Target, an SRPBCC family protein from Pseudomonadota: MRLHKVTVTREAVIPGAPADVFAFIAAEDVLPKVLTGYLVLPAVVRTSGNTGPWDVPGSARVVHLADGTTAREQVTEFSPPDRFAYKVWDFGNPILKRLASEARGEWTFVAAPGGTRVTWTYTFIAKNGVAAIPLSGIAQVLWRGYMDVCLENSVRLMTPTSTTARALAKL

Starting design, a 66-residue minibinder: ERERRERRREYAEEFLKMFREGFKIIVELDKEEGGDDYDEEDDEEFRREQKKVEEAMMEEFLFNNR

Structure prediction before any mutation:
């Protein structure tokens, strides 16, 4: 069966070793900290209904968004420090519900100058070839910025502040 | 500056025209295939959300936020 994929890939260098950056990105409580919204795209406010530990492939949960909608999420790969992957489906958002059957996320982590180069690939599975057209528009124009905000927040949260730097220097 | 902004607006308008046409086709397909799942209240909500998305896209095009 042919899938109609719409893919966005973003990269950033996040301070920290691959194992530490992986642990931050894949943390059960990370989403509200980093998915803070972009234009019409809502923030994540919380998650609930975990079916198992978030470090075990197959574990699923409900993601709650600031616009009052939800989506389901499941870990599909948990390979520290190299790769973390997941899928998202059952979109409550009226636009995504009609356009996409699911989405798939993949993070890879490679040591780099200044920390860890993360590569985040987000792939929507369009319900059909026609749906891929407006979905590509959303991905290219809006979703890219949504992902960049997430990466910018991740860099900020992983960058030592003066208080954090003093704590680390004590060691 | 003015000429550059006018060109971005023209591009954005052509892009949004195609975007809207894609949605019209999707809605028509849902009506033909969806049957009982089709609901006028859902359609109104969809149109409100579509308008918000279009406005956000236009904002992105005009201000070049990246």
């Amino acid at each position: 069966m042919r899938l109609h994929k719409v893919t966005v890939t973003r990269e950033a260098v996040i301070p920290g070793a691959p194992a530490d950056v992986f642990a931050f990105i894949a943390a059960e409580d990370v989403l509200p900290k980093v998915l803070t919204g972009y234009l019409v795209l809502p923030a994540v406010v919380r998650t609930s209904g975990n079916t198992g530990p978030w470090d075990v492939p197959g574990s699923a949960r409900v993601v709650h968004l600031a616009d009052g909608t939800t989506a389901r999420e499941q870990v599909t790969e948990f390979s520290p420090p190299d790769r973390f992957a997941y899928k998202v489906w059952d979109f409550g958002n009226p636009i995504l519900k009609r356009l996409a059957s699911e989405a798939r996320g993949e993070w890879t982590f490679v040591a780099a100058p200044g920390g860890t180069r993360v590569t985040w690939t987000y792939t929507f599975i369009a319900k059909n070839g026609v749906a891929a057209i407006p979905l590509s528009g959303i991905a290219q124009v809006l979703w890219r910025g949504y992902m960049d905000v997430c990466l910018e927040n991740s860099v900020r949260l992983m960058t030592p502040t003066s208080t954090t730097a003093r704590a680390l220097a004590k060691l | 500056e003015r000429e550059r902004r006018e060109r971005r607006r023209e591009y954005a308008e052509e892009f949004l025209k195609m975007f809207r046409e894609g949605f019209k086709i999707i809605v028509e397909l849902d009506k033909e295939e969806g049957g009982d799942d089709y609901d006028e209240e859902d359609d109104e909500e969809f149109r409100r959300e579509q308008k918000k998305v279009e406005e956000a896209m236009m904002e992105e095009f005009l201000f070049n936020n990246r």

The site is a mostly helical surface of the target. Its hydrophobic part runs from Pro94, Ile95 and Leu99 across Val130, Ala131 and Pro134 to Ile138, Val141 and Leu142, with Tyr38, Leu39 and Val40 on an adjoining loop. Charged residues include Lys97, Arg98 and Glu152. The binder lays two helices, joined by a loop, against this surface. All structures and binding effects here are computed, and none is measured.

## Variant 1: M18F, F61W

Computed against the starting design, M18F with F61W is negative for binding. In the binder's first helix, Met18 only grazes the target's Ile133, and Phe18 finds no lasting contact. In the second helix, Trp61 rests on the target's Val141 just as Phe61 does, while the binder's Phe15 loses its contact there. The larger indole may be crowding a spot that several side chains share.

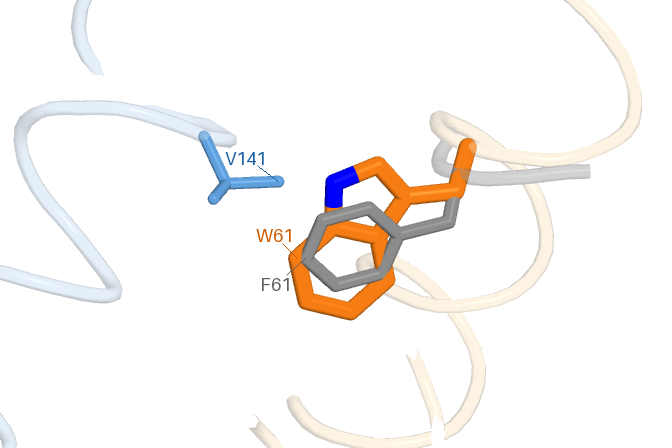
F61W beside the target's Val141, with the old side chain in gray, the new one in orange and target residues in blue. Each close-up shows one of several predicted models, with close polar atoms joined by dashes; some don't hold up in repeat predictions, and the text doesn't count them.

## Variant 2: A56G, M57I, R66Q

Predicted affinity for the A56G, M57I, R66Q variant goes down. The binder's Ala56 sits against the target's Leu39, Val40 and Leu142, and glycine leaves little of that packing while also tending to loosen a helix. Ile57 keeps the target's Val141 and Leu142 but misses Gly137 and Ile138, which the longer methionine reaches. At the binder's C-terminus, Gln66 gives up what was only a light touch. The loss can't be assigned to any one change.

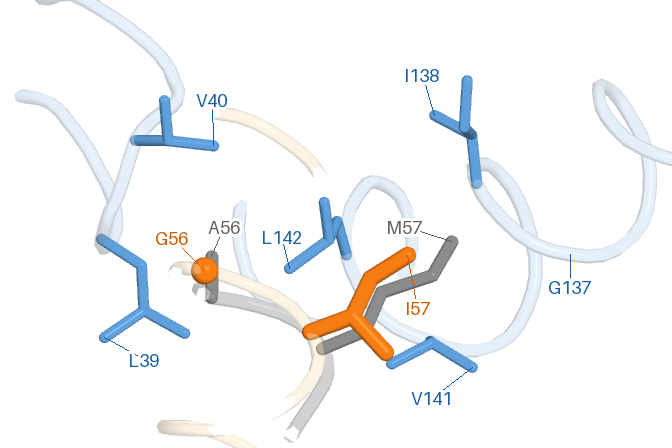
M57I and A56G with the target's Leu39, Val40, Gly137, Ile138, Val141 and Leu142.

## Variant 3: E45Q, V53N

The model gives impaired binding for E45Q with V53N. Both changes are in the binder's second helix. Gln45 lies on the target's Pro94 as the glutamate does, whereas Asn53 trades valine's contact with the target's Ile138 for one with Leu142. Position 53 is the likelier culprit, since an amide among aliphatic side chains sheds water without finding hydrogen-bond partners to replace it.

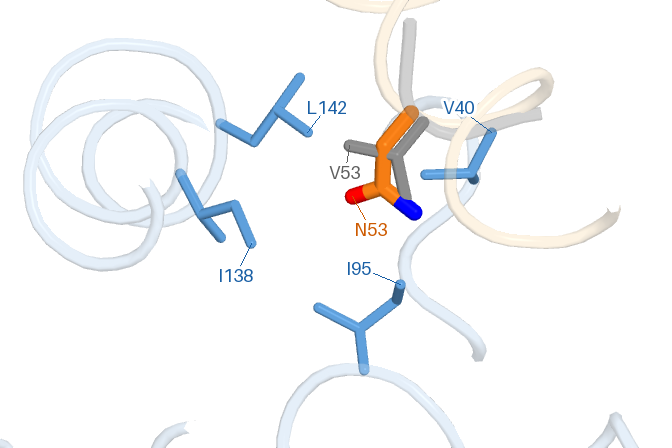
V53N among the target's Val40, Ile95, Ile138 and Leu142.

## Variant 4: E49I, A56L

Compared with the starting design, E49I with A56L computes as strongly negative for binding. The model can't place this variant reliably, so there are no new contacts to read. In the starting design, Glu49 lies on the target's Pro94 and Ile95, and Ala56 already meets Leu39, Val40 and Leu142 with just a methyl group. A leucine there may hold the helix off the surface, though the change at 49 could also contribute.

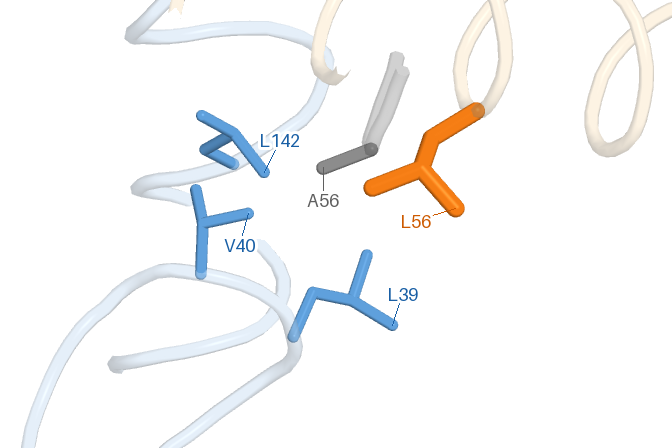
A56L with the target's Leu39, Val40 and Leu142.

## Variant 5: F23G, D30Q, M57V

Predicted affinity drops with F23G, D30Q and M57V. Glycine removes the first-helix ring that covers the target's Ile95, Leu99 and Pro134. Gln30 still hydrogen bonds to the target's Arg98, but being neutral it can't form aspartate's salt bridge. Val57 reaches only the target's Val141, and the binder's neighboring Ala56 loses its packing too. Other binder residues pick up contacts, apparently too little to offset the lost hydrophobic surface and charge pairing.

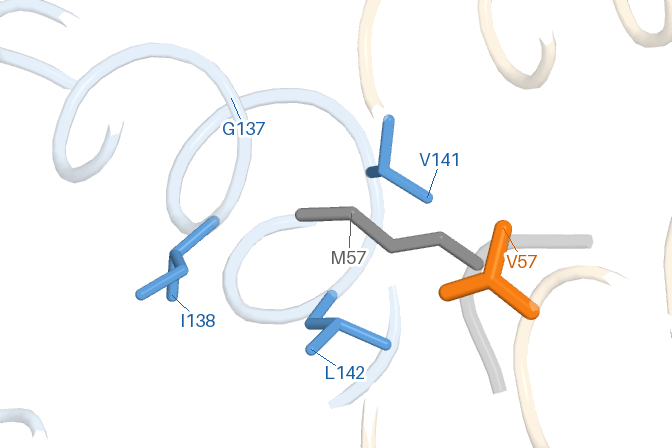
M57V with the target's Gly137, Ile138, Val141 and Leu142.

## Variant 6: E49M, A56M, E59Y

For E49M, A56M and E59Y, the model returns weaker binding. Along the binder's second helix, Met49 keeps the target's Ile95 but loses Pro94, and Met56 keeps Leu39 and Val40 but loses Leu142. Tyr59 makes no stable contact where glutamate brushes the target's Leu39. A longer side chain at 56 thus touches less of the target, which suggests that alanine suits the close approach of the helix.

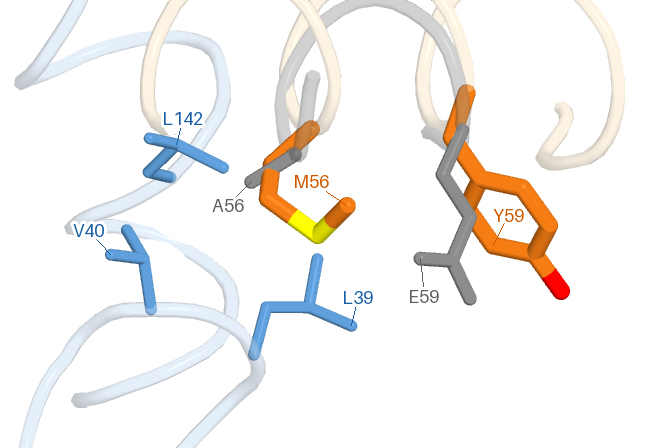
A56M and E59Y near the target's Leu39, Val40 and Leu142.

## Variant 7: E49L, M57W

The computed effect of E49L with M57W, relative to the starting design, is unfavorable for binding. The binder's Leu49 retains glutamate's packing on the target's Pro94 and Ile95. Trp57 gains a hydrogen bond to the backbone of the target's Gly137, but loses Ile138 and Leu142, and the binder's Phe15 and Phe61 both come away from Val141. The rigid ring probably disrupts more packing than its hydrogen bond repays.

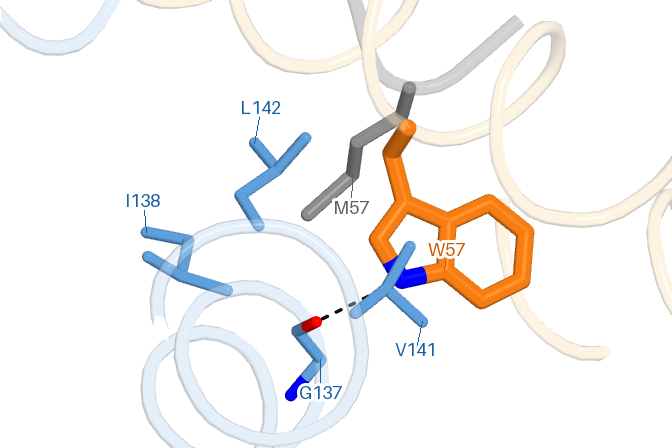
M57W with the target's Gly137, Ile138, Val141 and Leu142.

## Variant 8: V27L, E45F, R66H

Predicted affinity for the V27L, E45F, R66H variant falls. The binder's Leu27 only skims the target's Arg98, as valine does, and Phe45 finds nothing beyond the Pro94 that glutamate already touches. His66 loses arginine's faint contacts with the target's Tyr38, Gly145 and Asp148. The added hydrophobic bulk brings no new partners, but such small contact differences don't really explain the decline.

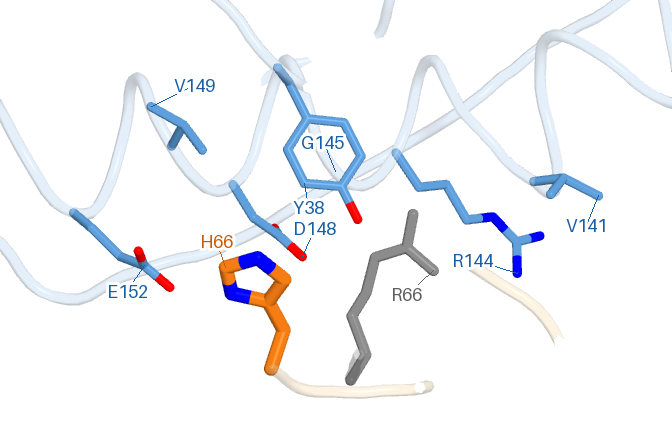
R66H near the target's Tyr38, Gly145, Asp148 and Glu152.

## Variant 9: Y38F, F61L

Model output for Y38F with F61L shows improved binding. The binder's own Tyr38, in the loop between its helices, has no persistent contact, but Phe38 settles against the target's Lys97 and Arg98. Their long aliphatic stems make a reasonable surface for a ring. Leu61 keeps the contact with the target's Val141 using a smaller side chain, and the binder's Glu49 hydrogen bonds to the target's Asn93, though near the like-charged Asp67.

Either change could be responsible, and both carry forward as the current lead. In this model the binder's Arg66 also lies on the target's Tyr38 and Gly145 and forms a salt bridge with Glu152.

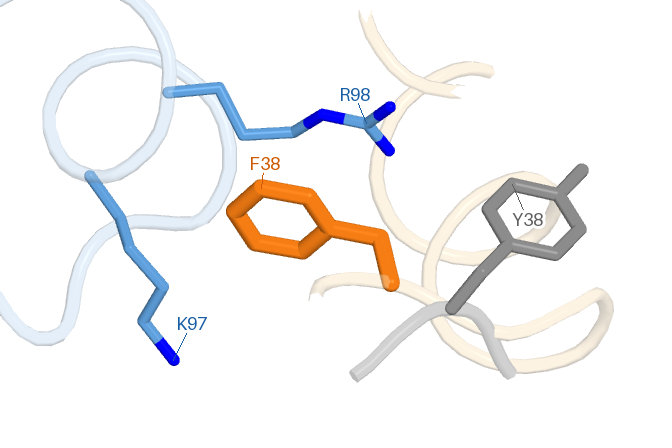
The binder's Y38F with the target's Lys97 and Arg98.

## Variant 10: V53L, R66K

Computed against the current lead, V53L with R66K is about flat for binding. The binder's Leu53 keeps the target's Ile138 and extends to Ile95, so a somewhat larger aliphatic group seems to fit. Lys66 retains the positive charge but none of arginine's contacts, including the bridge to the target's Glu152. A gain and a loss may cancel, or neither may matter much. Neither change is kept.

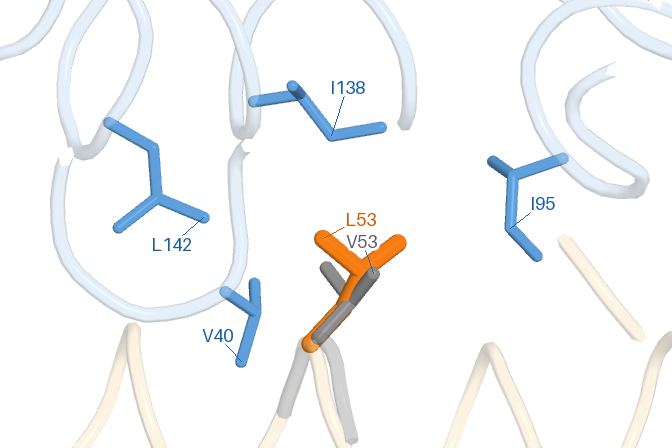
V53L among the target's Val40, Ile95, Ile138 and Leu142.

## Variant 11: V53A, M57F

Predicted affinity falls sharply with V53A and M57F. No trustworthy bound structure emerges, so any explanation rests on the current lead. There, the binder's Val53 covers the target's Ile138, while Met57, a helical turn away, lies across Gly137, Val141 and Leu142. Shrinking one and replacing the other with a rigid ring plausibly spoils the fit of the whole second helix.

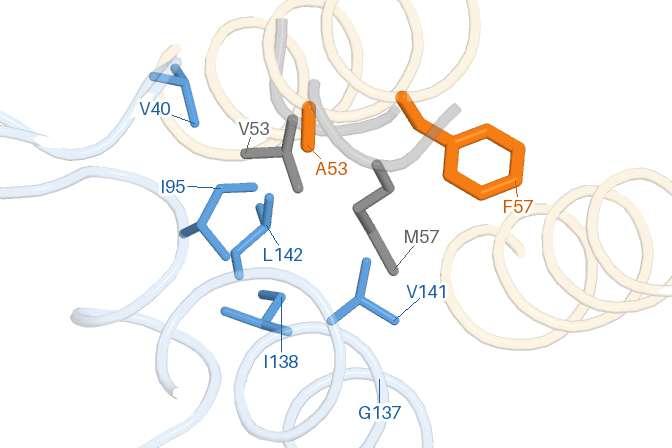
M57F and V53A, with the variant laid onto the earlier design's pose, near the target's Gly137, Ile138, Val141 and Leu142.

## Variant 12: D30I, L61F, R66Q

The model predicts poorer binding for D30I, L61F and R66Q. The binder's Ile30 still leans on the target's Arg98 but can't pair with its charge, and the binder's Asp42 takes over the other salt bridge to that arginine from Asp43. Phe61 touches the target's Val141 as leucine does, and Gln66 loses the Glu152 bridge along with its packing. Reduced charge pairing is a plausible cause, although the return to a ring at 61 may count too.

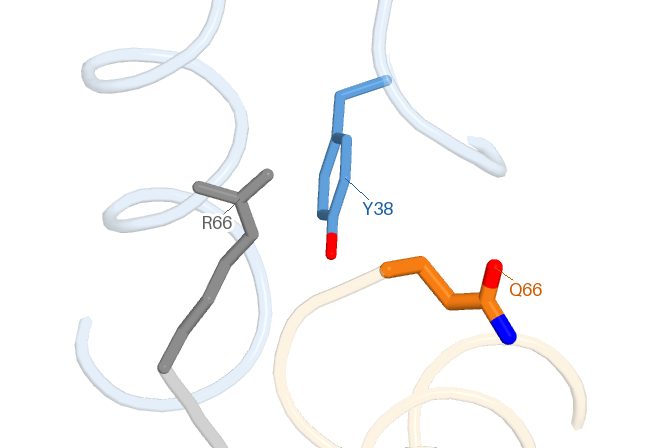
R66Q near the target's Tyr38, with the old binder laid onto the new pose.

## Variant 13: K52S, V53A

Relative to the current lead, K52S with V53A computes as a setback for binding. The binder's position 52 only grazes the target's Val40, whether lysine or serine. Ala53, however, no longer reaches the target's Ile138 and merely brushes Val40 and Leu142. Together with the earlier variants, this suggests that 53 needs a nonpolar side chain at least as large as valine.

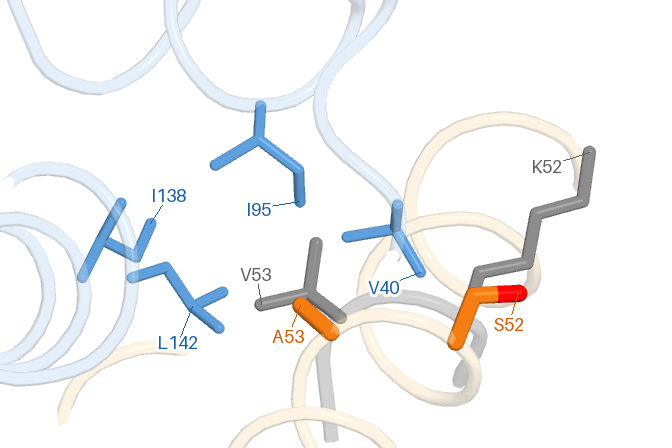
V53A and K52S with the target's Val40, Ile95, Ile138 and Leu142.

## Variant 14: V53I, M57I, R66Q

Predicted affinity for the V53I, M57I, R66Q variant stays about the same. The binder's Ile53 spans the target's Ile138 and Leu142. Ile57 holds Val141 and Leu142 but leaves Gly137, which the binder's Phe19 now covers. Gln66 again loses the bridge to the target's Glu152, so that pairing looks dispensable.

M57I and R66Q also appear in variant 2, which points toward A56G as the trouble there, although the backgrounds differ and Ile53 may be compensating here. The current lead stands.

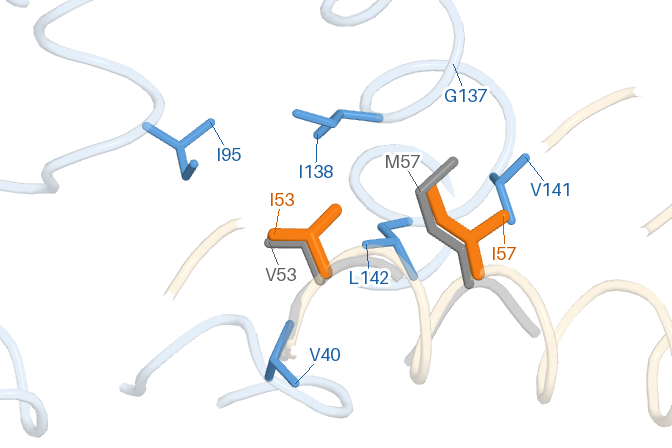
M57I and V53I with the target's Val40, Ile95, Gly137, Ile138, Val141 and Leu142.

## Variant 15: F23M, E60A

For F23M with E60A, the model gives better binding. The binder's Met23 covers the same target residues as phenylalanine, Ile95, Leu99 and Pro134, and its flexible chain may fit them more comfortably. Ala60 gives up glutamate's hydrogen bond to the target's Tyr38 and its packing on Val141, leaving only light contacts. Taking a carboxylate off a hydrophobic surface could help, but the contacts alone don't account for the gain. Both changes join the current lead.

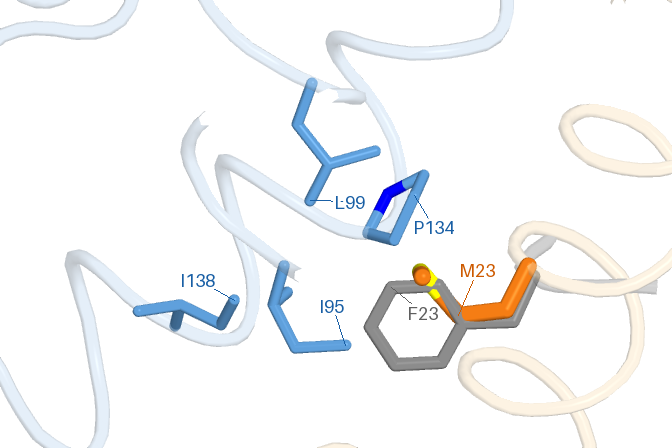
F23M with the target's Ile95, Leu99, Pro134 and Ile138.

## Variant 16: I25N, E45A, K52R

Computed against the current lead, I25N, E45A and K52R together are positive for binding. The binder's Arg52 lies against the target's Val40, which lysine scarcely reaches. Ala45 keeps the contact with the target's Pro94 while removing a charge from an acidic stretch of the binder, and alanine favors helices. Those effects may outweigh the losses: Asn25 largely leaves the target's Val130, and the binder's Phe46 and Val53 slip off Pro94 and Ile138, respectively. All three changes carry forward, with the credit unresolved.

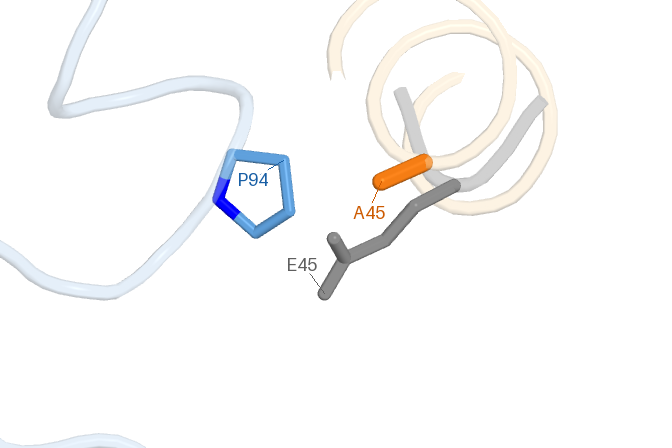
E45A beside the target's Pro94.

## Variant 17: I26V, L29Q

Predicted affinity is essentially unchanged by I26V and L29Q. In the binder's first helix, Val26 keeps isoleucine's contacts with the target's Leu99, Val130 and Ala131, and Gln29 rests on Val130 as leucine does. This end of the interface seems to tolerate a little less bulk and some polarity. The current lead is retained.

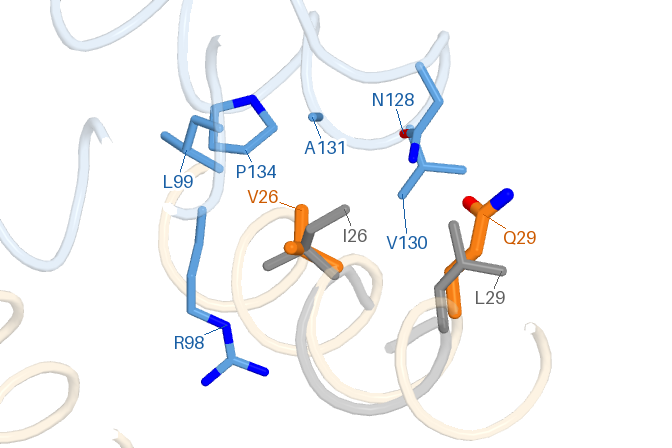
I26V and L29Q near the target's Leu99, Val130 and Ala131.

## Variant 18: F19V, Q50H

Model output for F19V with Q50H shows roughly unaltered binding. The binder's Val19 keeps the target's Pro134 but loses Ile138, which the binder's Met23 and Val53 now contact, perhaps making up the difference. His50, like glutamine, hardly meets the target's Ile95. Neither change is adopted.

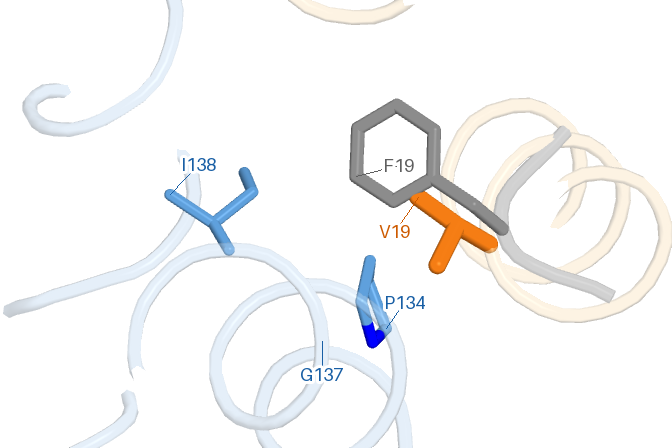
F19V with the target's Pro134, Gly137 and Ile138.

## The final design and what the target wants

The best design overall is variant 16, which carries F23M, I25N, Y38F, E45A, K52R, E60A and F61L. Its predicted binding is far better than that of the starting design, and its interface is modelled with confidence.

Final sequence: ERERRERRREYAEEFLKMFREGMKNIVELDKEEGGDDFDEEDDEAFRREQKRVEEAMMEALLFNNR

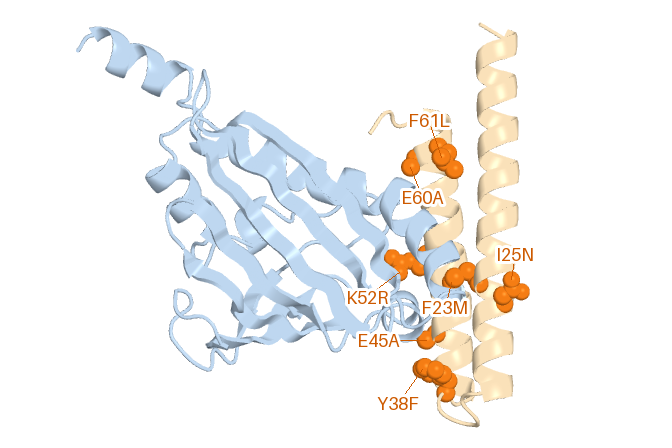
The final complex, with the target in pale blue, the binder in pale orange and the side chains that differ from the start as orange spheres.

The predictions favor a closely fitted hydrophobic face, although every change was tested alongside others, so single-position preferences are inferences. On the binder's first helix, Phe15, Phe19, Met23 and Ile26 cover the target from Val141 across Pro134 to Ile95, Leu99 and Val130. Position 23 appears to need a substantial nonpolar side chain, while 19 and 26 tolerate valine.

On the second helix, the models favor valine, leucine or isoleucine at 53, alanine at 56 against the target's Leu39, Val40 and Leu142, methionine or possibly isoleucine at 57, and leucine at 61 on Val141. Alanine at 45 and 60 and arginine at 52 accompany predicted gains. The target's Arg98 is well served by the binder's Asp30 and Asp43 for its charge and by Phe38 and Phe46 for packing, whereas the C-terminal salt bridge seems optional.

The changes to avoid, going by the predictions, are aromatic rings at 57, glycine or larger residues at 56, alanine or asparagine at 53, loss of the acid at 30, and hydrophobic replacements for Glu49, which both packs on the target's Pro94 and Ile95 and hydrogen bonds to its Asn93.